Shaping a minibinder for a Mucorales 5-formyltetrahydrofolate cyclo-ligase

A tryptophan on a strand marks this site on 5-formyltetrahydrofolate cyclo-ligase from Mucorales. The site also includes a pair of helical tyrosines and loops bearing a second tryptophan and several charged residues.

Target sequence: MTSIATAVALKRTLRKELKTVLKAVSGSTLASESETVVQHLLDSDVYKKSRNISVYISMPSSEINTRSIIHDILHSSDKACYVPRWTADAMEMVRIKSWQDYLDLPINKWNIPEPPHDTPMENAFDHEGLDLILVPAMGFDENRNRIGHGKGYYDKYIESCRVWAKERQCQPPKTVGLALREQLLKGGNIPTEPTDQKLDCIITPDRIICE

Starting minibinder, 94 residues: PPPMSDEERELAEKRRELREYRQALEQELREAGGGARAREILRELHQYYYYFGPDDDDDGGVMDAYLASLTPEQKEALAEEEVERILEHERNRQ

Modelled complex:
Amino acid sequence: MTSIATAVALKRTLRKELKTVLKAVSGSTLASESETVVQHLLDSDVYKKSRNISVYISMPSSEINTRSIIHDILHSSDKACYVPRWTADAMEMVRIKSWQDYLDLPINKWNIPEPPHDTPMENAFDHEGLDLILVPAMGFDENRNRIGHGKGYYDKYIESCRVWAKERQCQPPKTVGLALREQLLKGGNIPTEPTDQKLDCIITPDRIICE
Amino acid sequence: PPPMSDEERELAEKRRELREYRQALEQELREAGGGARAREILRELHQYYYYFGPDDDDDGGVMDAYLASLTPEQKEALAEEEVERILEHERNRQ
Repeated sequence: MTSIATAVALKRTLRKELKTVLKAVSGSTLASESETVVQHLLDSDVYKKSRNISVYISMPSSEINTRSIIHDILHSSDKACYVPRWTADAMEMVRIKSWQDYLDLPINKWNIPEPPHDTPMENAFDHEGLDLILVPAMGFDENRNRIGHGKGYYDKYIESCRVWAKERQCQPPKTVGLALREQLLKGGNIPTEPTDQKLDCIITPDRIICE
Repeated sequence: PPPMSDEERELAEKRRELREYRQALEQELREAGGGARAREILRELHQYYYYFGPDDDDDGGVMDAYLASLTPEQKEALAEEEVERILEHERNRQ
């Protein structure tokens, strides 16, 4: 039986190992695997049926590239695109209304497009909520656990979505992890803590793993 | 030990710059007391930890300690200021 302190220590070690593995993934490999994972997502029933979709704006390395997903959502008349924005105390999901609005996003200090923090934008919780959350991580396992950088931003946000949905007697969003081949831990179990949120599905280049 | 490649040296420099940036934000947060600048710093620290995670000898403790020191009223005020900014922009559009 794994204690909370033991799980935290094991996770720290696992993150170091994942950083090393992900650093070795070439740009061409990342592009090829991203293309395959995106095709699996776009072909899936969960994506086709979803209207209000949260999608992260990906880093240039170490995770699935989401640019083409954002493009597809914004060119679909029946879908709405929500992306992360940061406040002083929380991550929120705000709507991007067009491909041009995405291209016009300001670039933050980290050279990543980011919604402006001083502009009113439609928050998912002020309207219909979300049907689908695309979830990044450093790693995933075959039991649909994930390990991120250690601050639990998506775990907290997913919990907020469940509370929001319960109060409105509607369904919480589906959660789908997008993974490089190198991010799926085979045979290993990611240590879990009580606040960790299991995903509904994980998509890798080779596999789709669902509940 | 073999000498660092140009790529290894460049990565080490980038990591050092990121660490120094985080440390500078943390120092400024300790001195800021509150208000708009503290909100900006907190937002940037959240982004830092979201993208890069804690360093080996850093667990996000300065940000966590600052947030833990806030009363419920102060936490409400952080959220309220974000809502008021949005409402002011809505009013200005009309």

All structures and binding effects described here are computed, not measured.

The binder's second helix supplies most of the starting interface. Its Leu42 and His46 rest against target Ala88, its His46 and Tyr50 meet target Trp86 and Tyr153, and its Tyr48, Tyr51 and Phe52 gather around target Trp110. Each trial makes one or more swaps in the binder, starting from the best design so far.

Trial 1 makes Leu11Gly/Leu18Val, and predicted binding is essentially unchanged. Both positions lie in the first helix. Position 11 has no steady target contact before or after, and valine at 18 still reaches target Trp110, which may be why the shorter side chains are tolerated. Neither swap is kept.

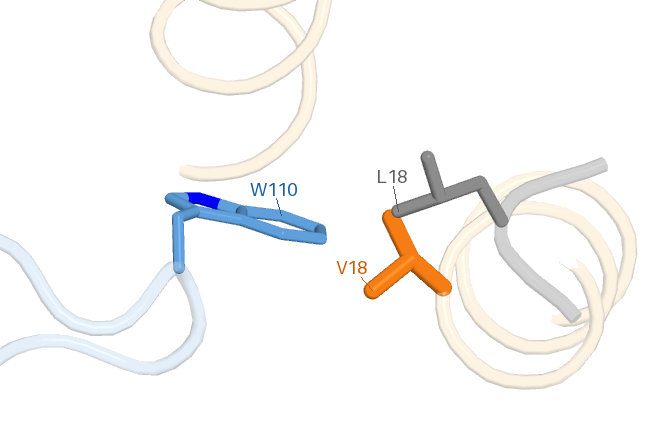
Leu18Val beside target Trp110, with the old side chain gray, the new one orange and the target blue. These views use one predicted model apiece and draw its polar contacts as dashes; a bond that most other predictions lack is treated as absent in the text.

Trial 2, Leu67Phe, gives a binder predicted to be on par with the best design so far. In the third helix, leucine only grazes target Ala88, whereas the larger phenylalanine lies against target Asp89. Elsewhere, binder Asp64 loses its salt bridge to target Lys151 and binder Ile86 leaves target Pro120, perhaps offsetting the new contact. Leucine stays.

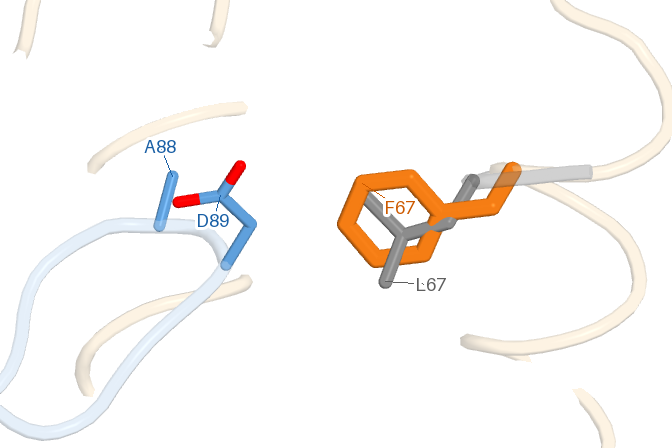
Leu67Phe with target Ala88 and Asp89.

In trial 3, the Tyr49Glu/Tyr51Thr variant is predicted to bind far worse and is dropped. Before the swaps, these second-helix rings cover much of the site: Tyr49 lies along target Lys151, and Tyr51 fits against target Met59, Trp110 and Ile112. The variant cannot be placed reliably on the target, so its contacts are unknown. Lost aromatic packing is a plausible cause, but neither swap can be blamed alone.

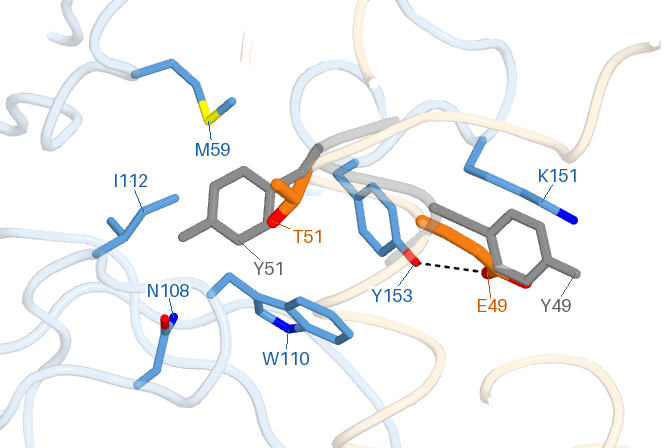
Tyr49Glu/Tyr51Thr among target Met59, Trp110, Ile112 and Lys151.

With Gln47Arg/Tyr48Phe in trial 4, the binder's modelled hold on the target tightens. Glutamine at 47, in the second helix, touches target Trp86 and hydrogen-bonds to target Glu114. Arginine keeps the tryptophan contact and forms a salt bridge with the glutamate, although it sits near the like charge of target Lys109. Phenylalanine at 48 meets target Trp110 as tyrosine did.

Binder Tyr51 also gains packing and a hydrogen bond with target Glu114, while binder Leu18 loses target Trp110. Better pairing with the glutamate may explain the gain, though the two swaps are not tested separately. Both are carried forward.

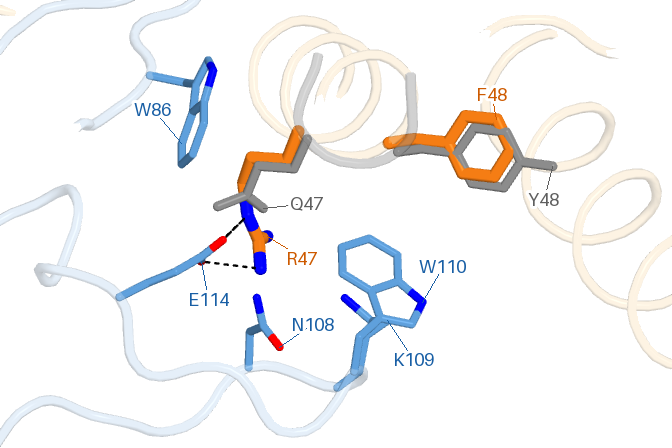
Gln47Arg/Tyr48Phe with target Trp86, Lys109, Trp110 and Glu114.

In trial 5, Leu42Tyr/Leu45Glu greatly weakens predicted binding. Of these second-helix leucines, Leu42 sits against target Ala88 and Leu45 only brushes target Tyr153. No dependable bound arrangement emerges for the variant. Tyrosine may be too bulky beside the alanine, or glutamate may put a charge where the binder needs a nonpolar group. Both leucines remain.

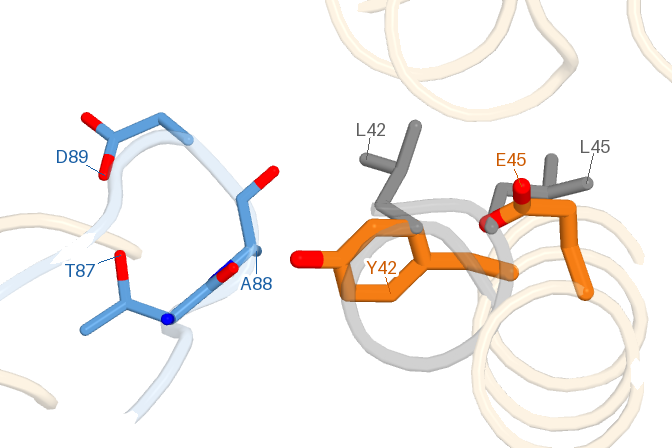
Leu42Tyr/Leu45Glu laid onto the earlier design's pose, near target Thr87, Ala88 and Asp89.

Trial 6 makes Leu42Phe/Ala79Leu, and the computed change in binding is a large decrease. Phenylalanine at 42 merely skims target Ala88 and Asp89, and position 79, in the fourth helix, loses its faint contact with that aspartate. Binder Arg39 and His46 no longer pack against target Ala88, and His46 also loses target Trp86.

Both aromatic replacements of Leu42 thus accompany large predicted losses, suggesting that a ring fits poorly against this target loop. Each comes with a second swap, however, so the cause remains uncertain. The variant is discarded.

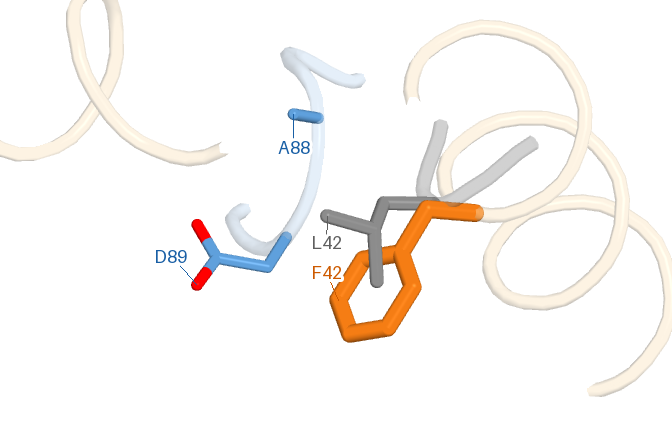
Leu42Phe beside target Ala88 and Asp89.

Trial 7, Asp59Asn/Leu78Val, is expected to bind about as well as the best design so far. Loop position 59 stays peripheral, exchanging glancing contacts with target Arg12 and Lys151 for others with Val8 and Arg12. In the fourth helix, valine at 78 no longer reaches target Ala88. Gains elsewhere may compensate: binder Leu18 regains target Trp110, and the backbone of binder Asp56 hydrogen-bonds to target Arg12. Neither swap is adopted.

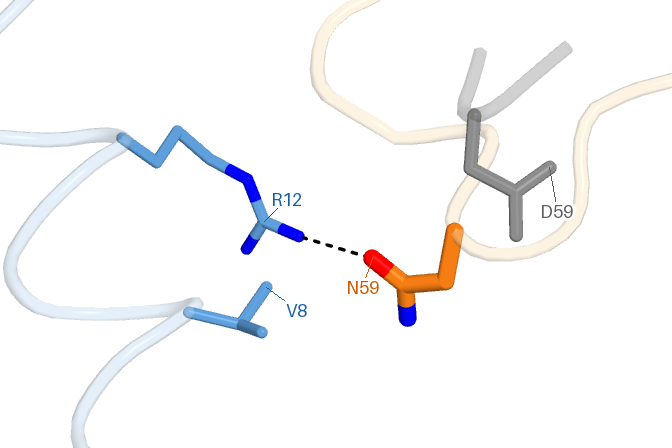
Asp59Asn near target Val8 and Arg12.

In trial 8, the His89Pro variant brings no predicted gain or loss. Histidine in the fourth helix touches target Asp118, while proline makes no lasting contact, and binder Ile86 also leaves that aspartate. Proline usually disturbs helices, but this close to the chain's end the cost may be small. The swap is set aside.

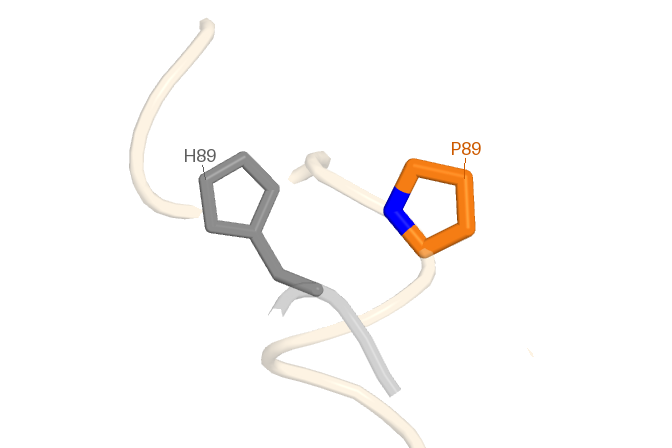
His89Pro, with the old binder laid onto the new pose and no target residue close enough to draw.

With Pro54Val in trial 9, the predicted hold on the target is about the same. Proline in this binder loop contacts target Lys151. Valine keeps that contact, adds target Arg15 and Gly150, and forms a backbone-to-backbone hydrogen bond with target His149. Binder Tyr51 meanwhile loses its own backbone hydrogen bond to that histidine, so the result may be an even exchange. Proline is retained.

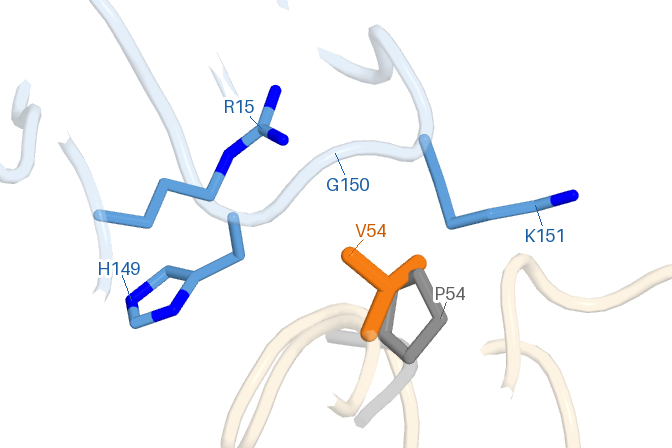
Pro54Val with target Arg15, His149, Gly150 and Lys151.

In trial 10, Tyr51Phe has no appreciable effect on computed binding. Removing the hydroxyl removes hydrogen bonds to target Asn108 and Glu114, and the backbone bond to target His149 also goes. The ring still nestles against target Met59, Trp110 and Ile112, and now meets Trp86. This suggests that the ring matters more than its hydroxyl, although a new salt bridge from binder Asp56 to target Lys19 may mask a cost. Tyrosine stays.

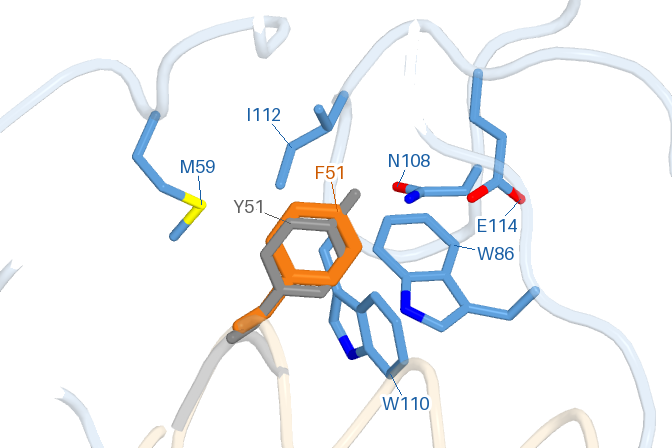
Tyr51Phe among target Met59, Trp86, Asn108, Trp110, Ile112 and Glu114.

Trial 11 makes His89Asn, and predicted binding increases. The smaller polar side chain touches target Asp118 just as histidine does, so the local contacts do not explain the gain. The differences appear in the second helix, where binder Arg47 gains packing and a hydrogen bond with target His117, and binder Arg43 shifts from target Trp86 and His117 to Ala88. Asn89 joins Arg47 and Phe48 in the best design so far.

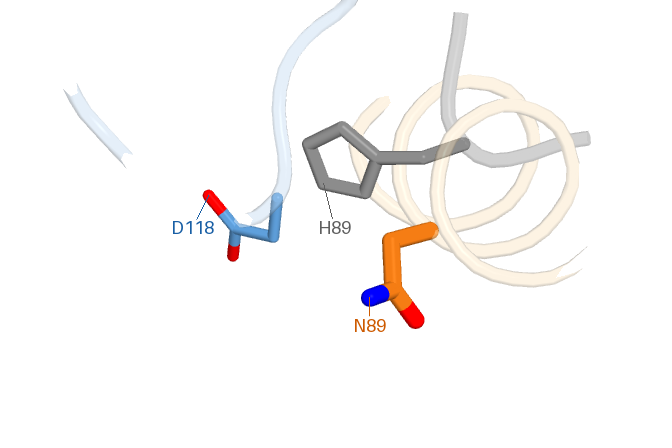
His89Asn beside target Asp118.

Trial 12, Leu78Met, is modelled as level with the best design so far. Both side chains lie against target Ala88 and Asp89. Methionine is nonpolar and similar in size to leucine, so it probably does the same job. It is not kept.

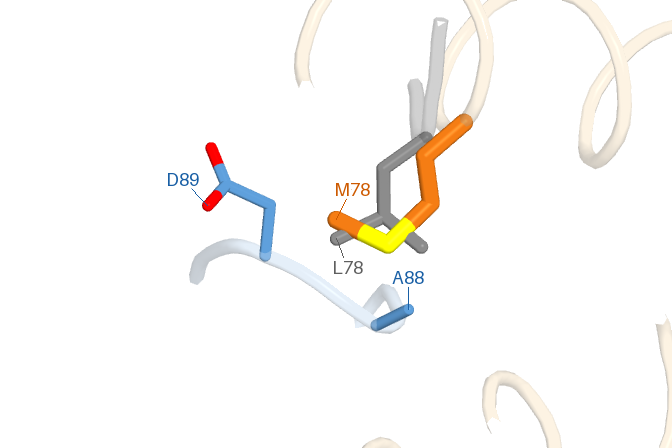
Leu78Met with target Ala88 and Asp89.

In trial 13, the Lys75Arg variant is predicted to bind neither better nor worse. Lysine in the fourth helix scarcely reaches target Asp89, whereas arginine forms a salt bridge with it. Binder Arg47, however, loses its packing and hydrogen bond with target His117, which may cancel the benefit. Lysine remains.

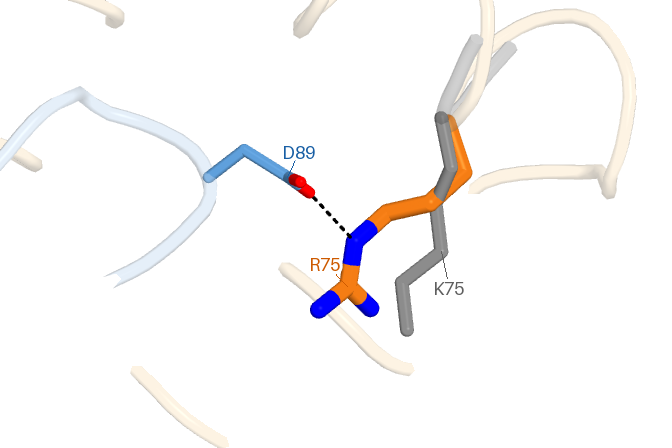
Lys75Arg beside target Asp89.

With Tyr50Ile/Asp64Pro in trial 14, the computed hold on the target loosens sharply. Beforehand, binder Tyr50 sits among target Trp86, Met91, Tyr153 and Tyr154, and binder Asp64 forms a salt bridge with target Lys151. The variant's position on the target is too uncertain to assign contacts. Isoleucine may fill this aromatic pocket poorly, while proline removes a charge and may distort the third helix. Either could account for the loss, and both are rejected.

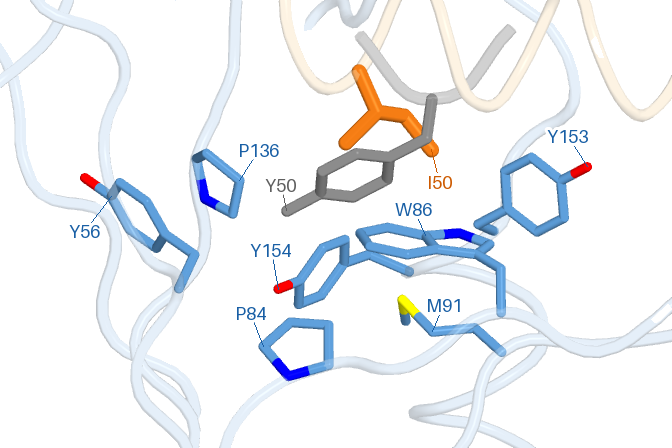
Tyr50Ile among target residues including Trp86, Met91, Tyr153 and Tyr154.

In trial 15, Tyr21Phe leaves predicted binding much as it was. This first-helix tyrosine both touches and hydrogen-bonds to target Lys109. Phenylalanine gives up the bond but keeps the packing and adds target Trp110, apparently a fair trade. Tyrosine is retained.

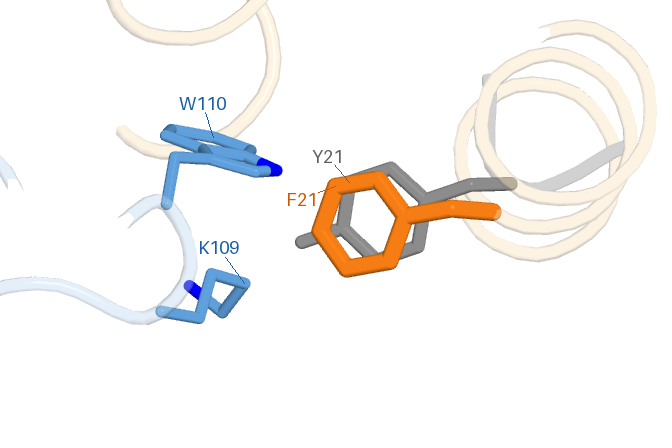
Tyr21Phe with target Lys109 and Trp110.

The best design overall comes from trial 11 and carries Gln47Arg/Tyr48Phe/His89Asn. It is predicted to bind far better than the starting design, and its interface is modelled with confidence.

Final sequence: PPPMSDEERELAEKRRELREYRQALEQELREAGGGARAREILRELHRFYYYFGPDDDDDGGVMDAYLASLTPEQKEALAEEEVERILENERNRQ

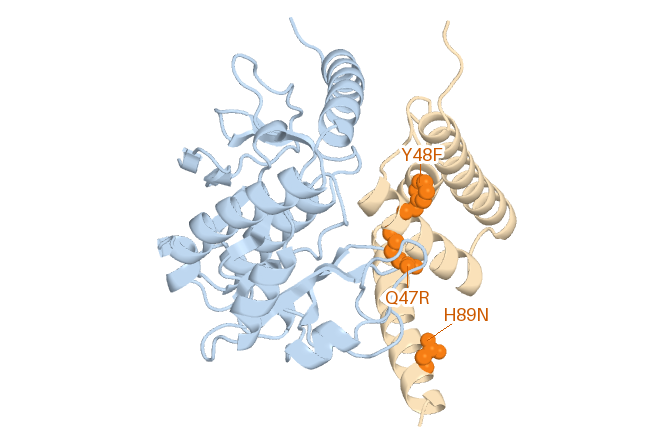
The whole final complex, with the target pale blue, the binder pale orange and the side chains changed by Gln47Arg/Tyr48Phe/His89Asn as orange spheres.

For this target, the predictions favor a binder whose second helix presents a broad aromatic face. Binder His46 and Tyr50 engage target Trp86 and Tyr153, binder Tyr49 lies along target Lys151, and rings at 48, 51 and 52 cover target Trp110. Tyrosine and phenylalanine serve about equally at 51. Arginine at 47, paired with target Glu114, is favored together with phenylalanine at 48, and asparagine is the best of the residues tried at 89.

The changes to avoid are those seen in the large predicted losses, all of which come from paired swaps: a ring in place of Leu42 alongside glutamate at 45 or leucine at 79, removal of the rings at 49 and 51, and removal of the ring at 50 alongside proline at 64. Extra contacts at binder positions 54, 67 and 75 bring no predicted gain, and each comes with a contact lost elsewhere. The predictions favor keeping the aromatic face intact, with leucine at 42 against target Ala88.